# Minibinder design on an EthD domain: a greasy patch set among charges

The target is an EthD domain-containing protein from the fungus Rachicladosporium. Its binding site poses a mixed chemical problem. One part is oily, with F103, F107, F117, L122 and L137 close together and L6 further along. Around these sit lysines (K7, K10, K79) and acids (D8, D102, E135, D141). A binder must cover the oily part without burying unpaired charge. Structures and outcomes alike are computed here, not measured: they are plausible model predictions that no experiment has checked.

Target sequence: MTNLELKDPKVSAPNSSSDGKIGQGLLKRRAGTSHEAFRQYYIEHHGPVALPWCFAMNVKYYAQIHKPLRWANDAVREKYSQTTDLEQWDAVAKMLFPINFDFAEWFASSSVGKRYFQDVILPDERRFLLSNAMEHLQGVDAGSVVGDRVVLIADGKAAVDFQQWEKLFDATE

The starting design is an 80-residue minibinder. Its strands 1 and 3 make backbone hydrogen bonds to the target's K79 and K7, its first helix lies over the phenylalanines, and its charged side chains reach the rim.

Starting design: MGIVHIPLYDSEGRQVFKLEFNQKTKKFEIYLTFALEMFYPAGLSKKEYKEKAVEILKKVLERNRENLEKFGVDVDEILS

This is the structural model for those sequences.
Amino acid sequence: MTNLELKDPKVSAPNSSSDGKIGQGLLKRRAGTSHEAFRQYYIEHHGPVALPWCFAMNVKYYAQIHKPLRWANDAVREKYSQTTDLEQWDAVAKMLFPINFDFAEWFASSSVGKRYFQDVILPDERRFLLSNAMEHLQGVDAGSVVGDRVVLIADGKAAVDFQQWEKLFDATE
Amino acid sequence: MGIVHIPLYDSEGRQVFKLEFNQKTKKFEIYLTFALEMFYPAGLSKKEYKEKAVEILKKVLERNRENLEKFGVDVDEILS
């Protein structure tokens, strides 16, 4: 029998002042939309929509990284460029989770988190992201991609107004 | 020729693994992804979860065999 060892998702060192792990993924826009329309919707609508869900997971930092996208350095580019063409991608989602956060356990045990994801997050993603299954998402190592950064949560505090969605999240309970 | 990061997708287009492969030494490491954690059934122990993930990995490696071989990956070696 093969004794394969599967490693947990790769994490970067947290910043020097926080204890956590970073999840980061590339995103593709929905066909038929301009990059400008995608950027505006992602920043001004979907970002705020996601915030109550992020706070429920105790995410302390949430940023979007927008075009133009580049690999952070030559070593990173060498590792990814044979399988990943950044020109086919439109943004990066970057979130700092608690160091011991287990998404599968959280999602299974949080009825509110699950319902909000199914009823609000996922339908909203389908409005502006590529609609084919999850082909609109590819995980990449933290710090691997640079671009135009927009911060939505810093130091555990919202950087944008999300009151409408906070009320909706609270009512989902 | 160097280290290549190869995303591996399930039949629904979700990235369920990342294979880090050294083309010179033929060493590899296989990582789970957040997508796999997000969409797999709740209620499994860590052991049960990883056993199910290995079953999925075997199917994913077979589906991607030709593409993996162009990078120099020996799928049979991984599965052996």
């Amino acid at each position: 029998m093969t004794n394969l060892e599967l490693k947990d998702p790769k994490v970067s060192a947290p910043n020097s002042s926080s204890d956590g792990k970073i999840g980061q993924g590339l995103l593709k826009r929905r066909a038929g939309t301009s990059h400008e329309a995608f950027r505006q919707y992602y920043i001004e609508h979907h970002g705020p929509v996601a915030l109550p869900w992020c706070f429920a997971m105790n995410v302390k930092y949430y940023a979007q990284i927008h075009k133009p996208l580049r690999w952070a350095n030559d070593a990173v580019r060498e590792k990814y460029s044979q399988t990943t063409d950044l020109e086919q991608w439109d943004a990066v989602a970057k979130m700092l989770f608690p160091i011991n956060f287990d998404f599968a356990e959280w999602f299974a045990s949080s009825s509110v988190g699950k319902r909000y994801f199914q009823d609000v997050i996922l339908p909203d993603e389908r409005r502006f992201l590529l609609s084919n299954a999850m082909e609109h998402l590819q995980g990449v190592d933290a710090g691997s991609v640079v671009g135009d950064r927009v911060v939505l949560i810093a130091d555990g505090k919202a950087a944008v107004d999300f009151q409408q969605w906070e009320k909706l999240f609270d009512a989902t309970e | 020729m160097g280290i290549v990061h190869i995303p591996l997708y399930d039949s629904e287009g979700r990235q369920v693994f990342k294979l880090e492969f050294n083309q010179k030494t033929k060493k590899f490491e296989i990582y789970l992804t957040f997508a796999l954690e997000m969409f797999y059934p709740a209620g499994l122990s860590k052991k049960e979860y990883k056993e199910k993930a290995v079953e999925i990995l075997k199917k994913v490696l077979e589906r991607n065999r030709e593409n993996l071989e162009k990078f120099g990956v020996d799928v049979d070696e991984i599965l052996s």

Each round changed the best design so far, and its result was compared with that design.

## 1. T33V, M38D and S80Y

This triple mutant is far less likely to bind, by the model, so the starting design stayed in place. In that design, the binder's M38, on helix 1, packed against the target's F103 and F117, while T33 and S80 sat in loops with only marginal contacts. The model found no reliable placement for the variant. The likeliest culprit is M38D, which would put a negative charge against two aromatic rings, though the three mutations were not separated.

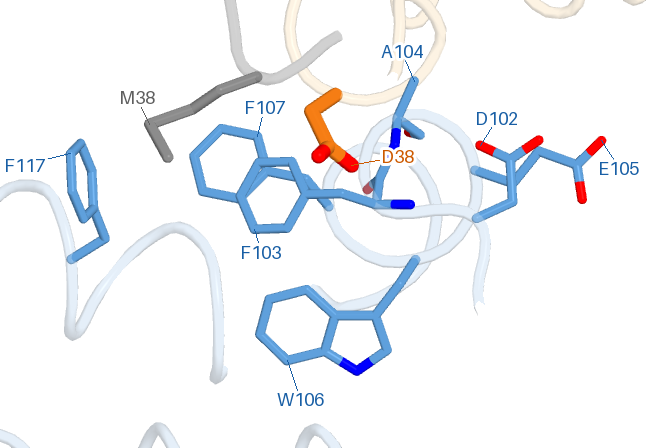
M38D laid onto the earlier design's pose, near F103 and F117, with the old side chain gray, the new one orange and the target's residues blue. In every panel, a dashed line is a polar contact in that particular model; the description keeps to bonds found in a majority of the models.

## 2. Q15N and A42Y

The pair is a better predicted binder than the starting design, and both mutations were carried forward. Loop residue 15 kept its contacts through the change: like Q15, N15 packed against the target's Q138 and hydrogen-bonded to the backbone of G139. Y42, in the loop after helix 1, made no steady contact, just as A42 had made none. Elsewhere, the binder's E20 gained a salt bridge with K79. The contacts at the mutated positions don't explain the gain.

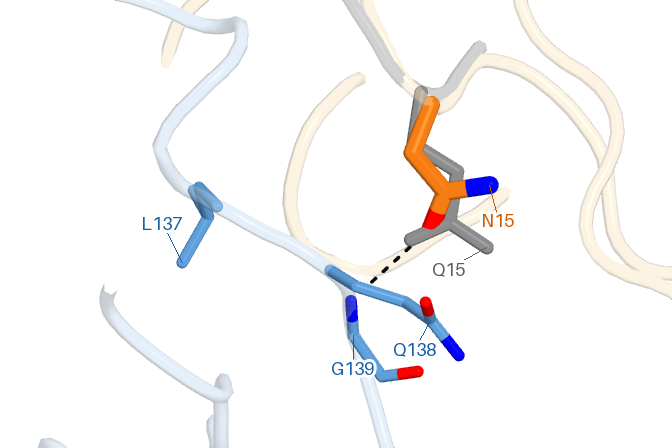
Q15N beside the target's L137, Q138 and G139.

## 3. K46R and S80H

Predicted binding was about the same, so neither mutation was kept. On helix 2, K46 had packed against the target's A104; R46 instead formed salt bridges with D8 and D102. At the end of the chain, H80 gained a backbone hydrogen bond with T2. Against that, the binder's E29 lost its salt bridge with K7, and A35 and F39 lost their packing on L137. The new contacts may simply have been offset by the lost ones.

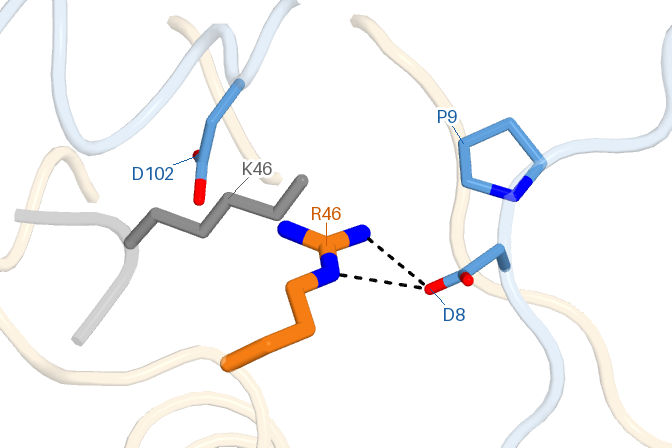
K46R near the target's D8, P9 and D102, with the old binder laid onto the new pose.

## 4. I6F and I30R

Together these mutations are predicted to weaken binding severely, and the best design so far was unchanged. I30, on strand 3, had packed on the target's L6 while its backbone paired with K7. I6, on strand 1, only grazed T83. With both replaced, the model gave no dependable arrangement of the two proteins. I30R is the easier one to suspect, since it sets a positive charge against a leucine in a neighborhood that already holds K7 and K10.

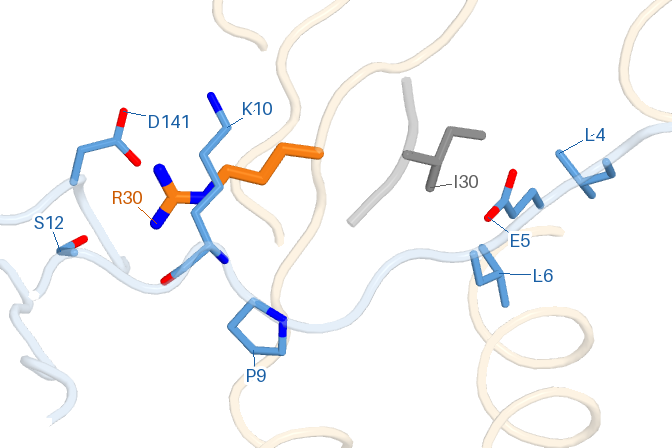
I30R laid onto the earlier design's pose, around the target's L6 and K10.

## 5. E12D, F17Y and K50M

The model saw no real difference in binding, and the three mutations were dropped. Y17, on strand 2, still packed on the target's L6 as F17 had, which fits a tyrosine keeping the aromatic ring. K50M, on helix 2, gave up a salt bridge with D8 at no overall cost. D12, in a loop, came no closer than a light touch on A133.

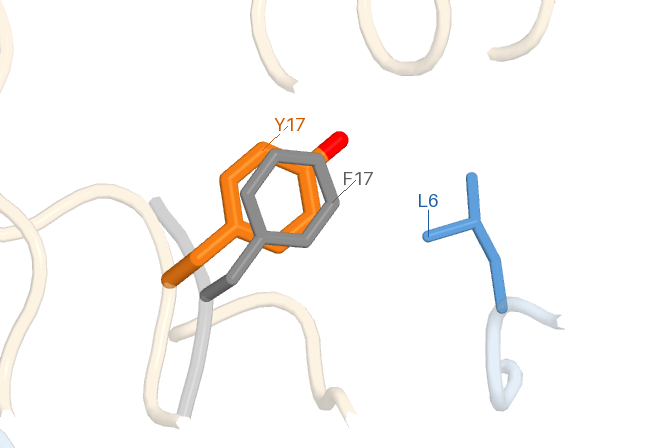
F17Y against the target's L6.

## 6. N15Y and L32V

This pair is a far poorer predicted binder, and N15 and L32 stayed. Y15 packed on the target's L137, Q138 and G139 but lost N15's hydrogen bond to the G139 backbone. On strand 3, V32 kept the backbone pairing with K7 and touched L6, D8 and P9. The salt bridge between the binder's E20 and K79 also disappeared. With so many contacts kept or gained, the listed changes don't account for the size of the drop.

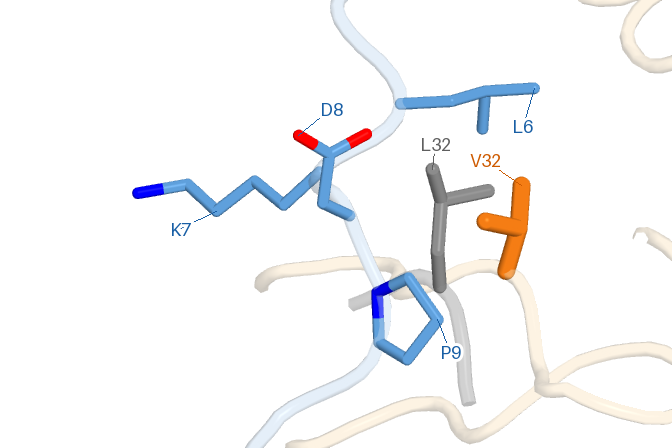
L32V beside the target's L6, K7, D8 and P9.

## 7. L32I, F34R and E37Q

Binding is predicted to be essentially unchanged, so the best design so far carried on as it was. I32 kept the backbone pairing with K7 and exchanged packing on P9 for packing on L6. On helix 1, F34 had packed on the target's G23 and F97, whereas R34 lay against F103. One turn on, Q37 still packed on P9 and added F103 and A104. An arginine is long and partly greasy, which may be how it stood in for the phenylalanine.

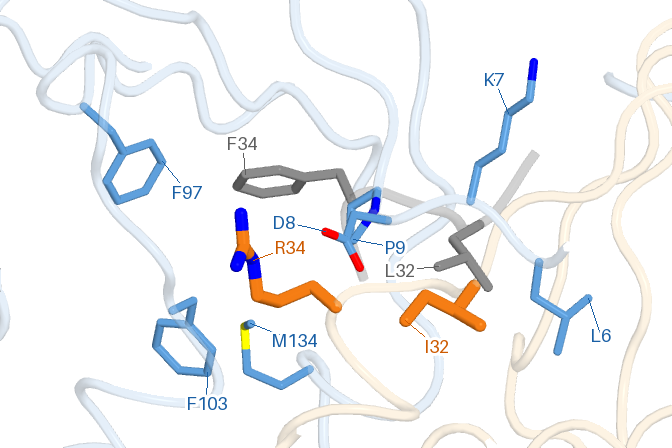
L32I and F34R, with the target's L6, K7, P9 and F103 among the residues drawn.

## 8. T33G and F39N

By the model, this variant is about as likely to bind as its parent, and it was not adopted. F39, just after helix 1, had packed on the target's F117, M134 and L137; the smaller, polar N39 kept only M134. G33 lost a marginal contact with P9. The binder's F34 picked up packing on L137, which may have made up for part of the loss.

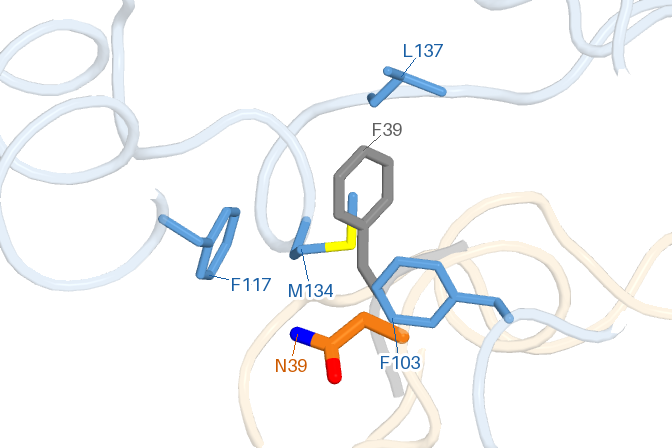
F39N among the target's F103, F117, M134 and L137.

## 9. F28Y and Y49R

This pair is predicted to strengthen binding, and both mutations joined the best design so far. Y49, on helix 2, had no steady partner on the target. R49 formed a salt bridge with D102 and packed on A104, so a positive charge now faced an acid. Y28, on strand 3, lost only a faint contact with L4. The new salt bridge is a reasonable explanation, but F28Y was not tested apart from it.

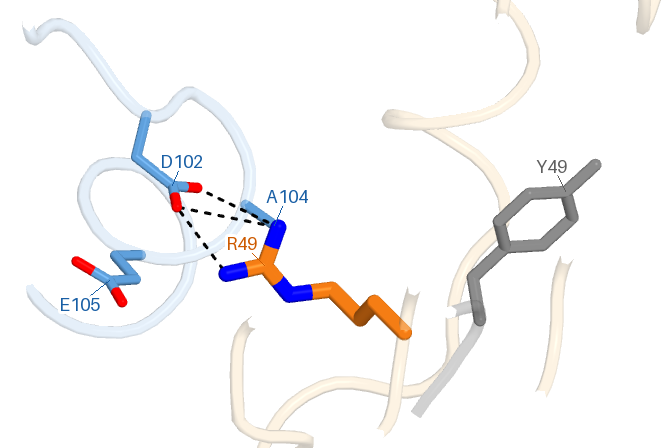
Y49R near the target's D102, A104 and E105.

## 10. R14N, M38I and L57I

The triple mutant is much less likely to bind, by the model, and none of it was retained. Before the change, loop residue R14 packed on the target's E135, M38 on F103, F117 and M134, and helix 2's L57 on L4 and L6. The model could not place the variant with any assurance. R14N removes a positive charge beside an acid, while M38I and L57I alter the shape of oily side chains; which of them did the damage is unknown.

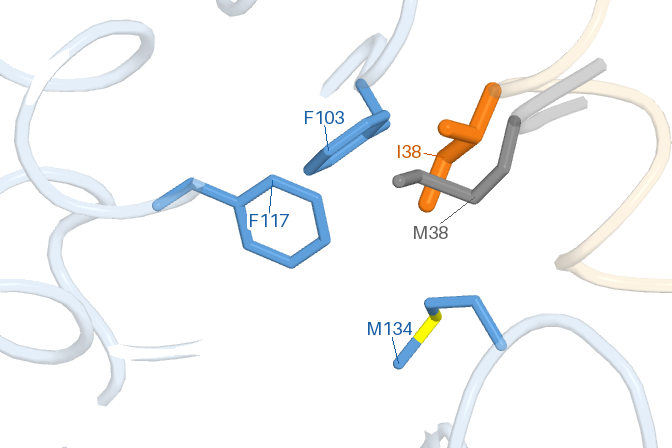
M38I laid onto the earlier design's pose, near the target's F103, F117 and M134.

## 11. N15Q, E20D and L32I

Here the result is a poorer predicted binder, and the best design so far held. Q15 kept N15's contacts with the target's Q138 and G139, and I32 kept its pairing with K7 while adding packing on L6. D20, on strand 2, kept E20's salt bridges with K10 and K79 but lost its packing on K79. Aspartate's shorter side chain may explain that last loss, though not necessarily the whole result.

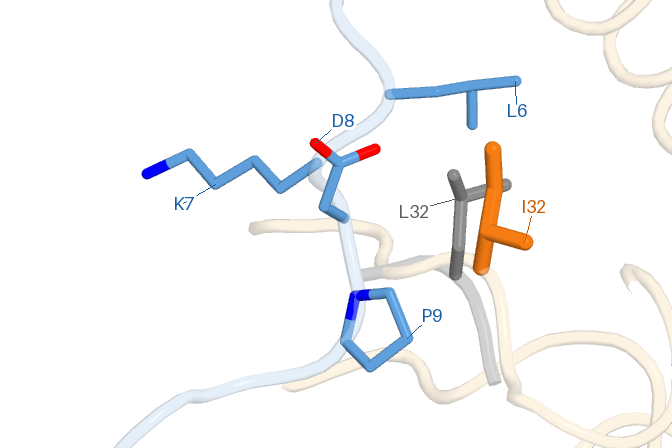
L32I beside the target's L6, K7, D8 and P9.

## 12. R14K and F17E

The prediction is a large loss of binding, so R14 and F17 remained. R14 had packed on the target's E135 and F17 on L6; the variant had no trustworthy pose. R14K preserves the positive charge, whereas F17E sets a negative charge against a leucine. That makes F17E the likelier cause, and it agrees with the aromatic F17Y having been tolerated.

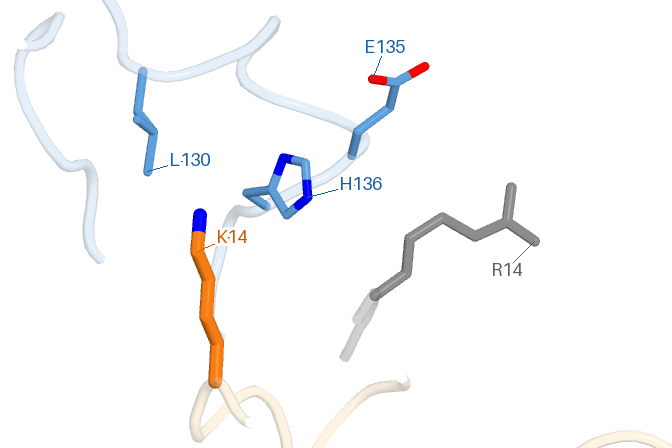
R14K laid onto the earlier design's pose, near the target's L130, E135 and H136.

## 13. G13A and F34V

These two mutations are predicted to weaken binding greatly, and they went no further. F34 had packed on the target's F97, and loop residue G13 lightly touched E135 and H136. The model lost its hold on where the variant sits. Valine may be too short to reach what phenylalanine, or the earlier arginine, could reach from position 34, but G13A could equally be to blame.

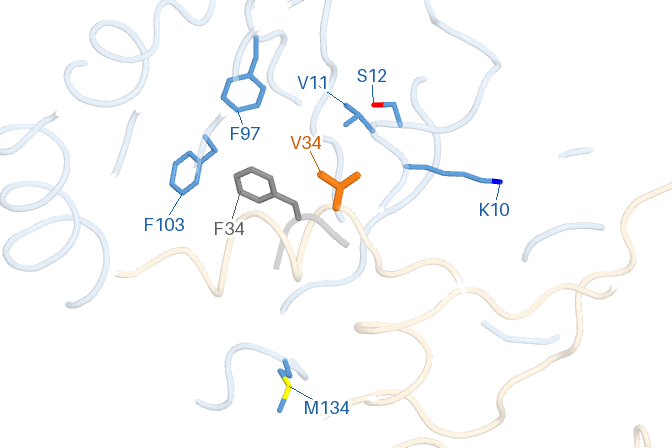
F34V, with the target's F97, F103 and M134 among the residues drawn.

## 14. K18T and S80A

Predicted binding barely moved, and the best design so far was kept. On strand 2, T18 made no steady contact, so K18's salt bridge with the target's D141 was lost. A80 gained a backbone hydrogen bond with T2. Apparently the K18 salt bridge contributed little, or the new bond made up for it.

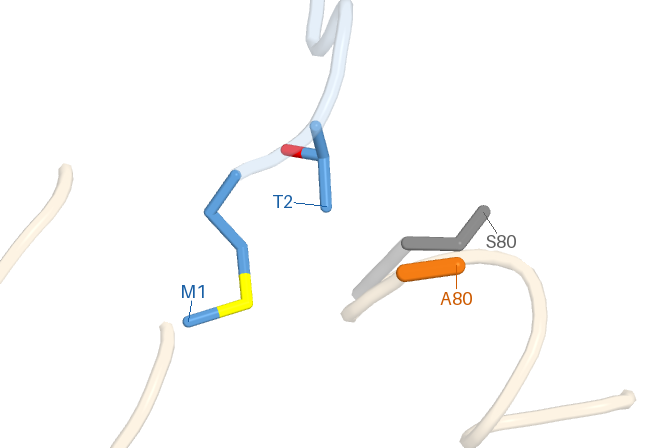
S80A beside the target's M1 and T2.

## 15. E20F and Y42W

The double mutant is a far poorer predicted binder, and it was set aside. E20 had formed salt bridges with the target's K10 and K79, while Y42 packed on F107. No credible pose emerged for the variant. Phenylalanine cannot pair with either lysine, which probably matters more than exchanging one aromatic for another at 42.

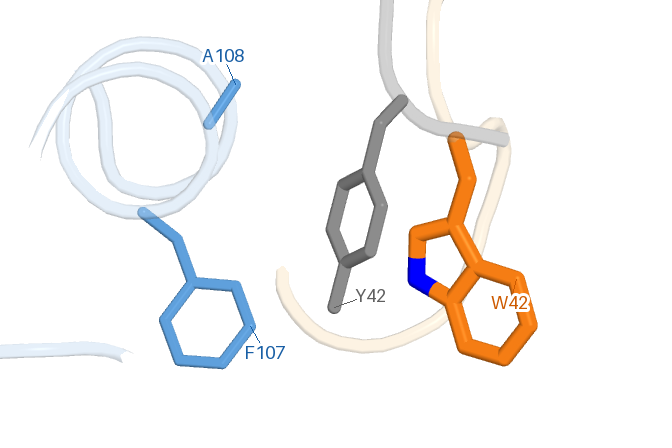
Y42W laid onto the earlier design's pose, near the target's F107 and A108.

## 16. E20Q and R49K

Binding is predicted to be far weaker, so E20 and R49 stayed. Glutamine is close to glutamate in size but has no charge to offer the target's K10 and K79. Lysine keeps the positive charge that R49 had directed at D102. Once more the model could not settle the complex. Losing the charge at 20 is the simpler explanation, although R49K may have contributed.

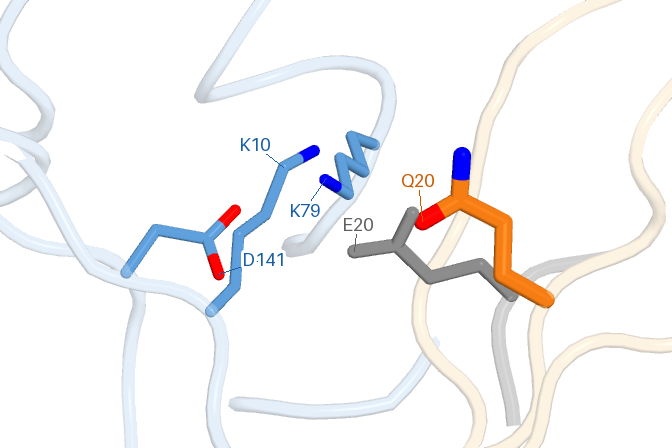
E20Q laid onto the earlier design's pose, near the target's K10, K79 and D141.

## 17. I3V, K18E and L32K

The model rates this triple mutant more likely to bind, and all three mutations were carried forward. K32 kept the backbone pairing with the target's K7 and added a salt bridge with D8, putting opposite charges together. E18 gave up K18's salt bridge with D141 and hydrogen-bonded to the backbone of G139 instead. V3, on strand 1, touched K79 more lightly than I3 had. The salt bridge at 32 is a plausible source of the gain, but the mutations were not tested singly.

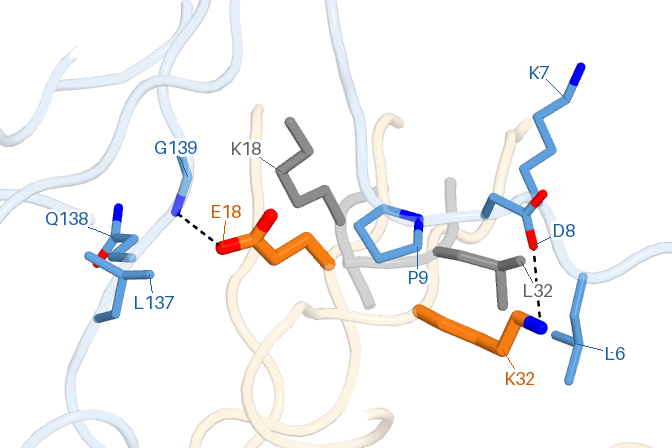
L32K and K18E, with the target's D8, Q138 and G139 among the residues drawn.

## The best design overall

The design from round 17 finished as the best, and it is predicted to bind far more strongly than the starting design. It carries I3V, Q15N, K18E, F28Y, L32K, A42Y and Y49R. In its final modelled pose, R49 pairs with the target's E105 and R14 with E135.

Final design: MGVVHIPLYDSEGRNVFELEFNQKTKKYEIYKTFALEMFYPYGLSKKERKEKAVEILKKVLERNRENLEKFGVDVDEILS

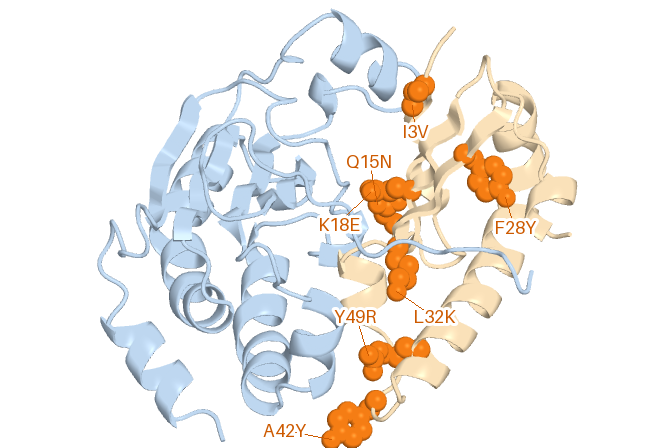
The whole final complex, with the target pale blue, the binder pale orange and the side chains that differ from the start shown as orange spheres.

## What this target wants from a binder

The predictions favor an oily core with matched charges around it. M38 belongs over F103, F107 and F117: both replacements, aspartate and isoleucine, came in variants that fared far worse. Position 17 wants an aromatic against L6, since tyrosine was tolerated and the variant with glutamate was not. I30 is best left greasy too. F34 is less clear, because arginine passed and valine came with a large loss.

At the rim, the predictions favor glutamate at 20, facing K10 and K79; the variants with aspartate, glutamine or phenylalanine there all did worse. They also favor arginine at 49, near D102 and E105, and lysine at 32, near D8. R14, beside E135, is best kept, as both variants that changed it lost badly. Nearly all these mutations came in company, so each lesson is a lead to test singly.

Positions 18, 39, 50 and 80 tolerated changes and offer some freedom. What to avoid is a charge set against L6 or the phenylalanines, and the loss of the acid that faces K10 and K79.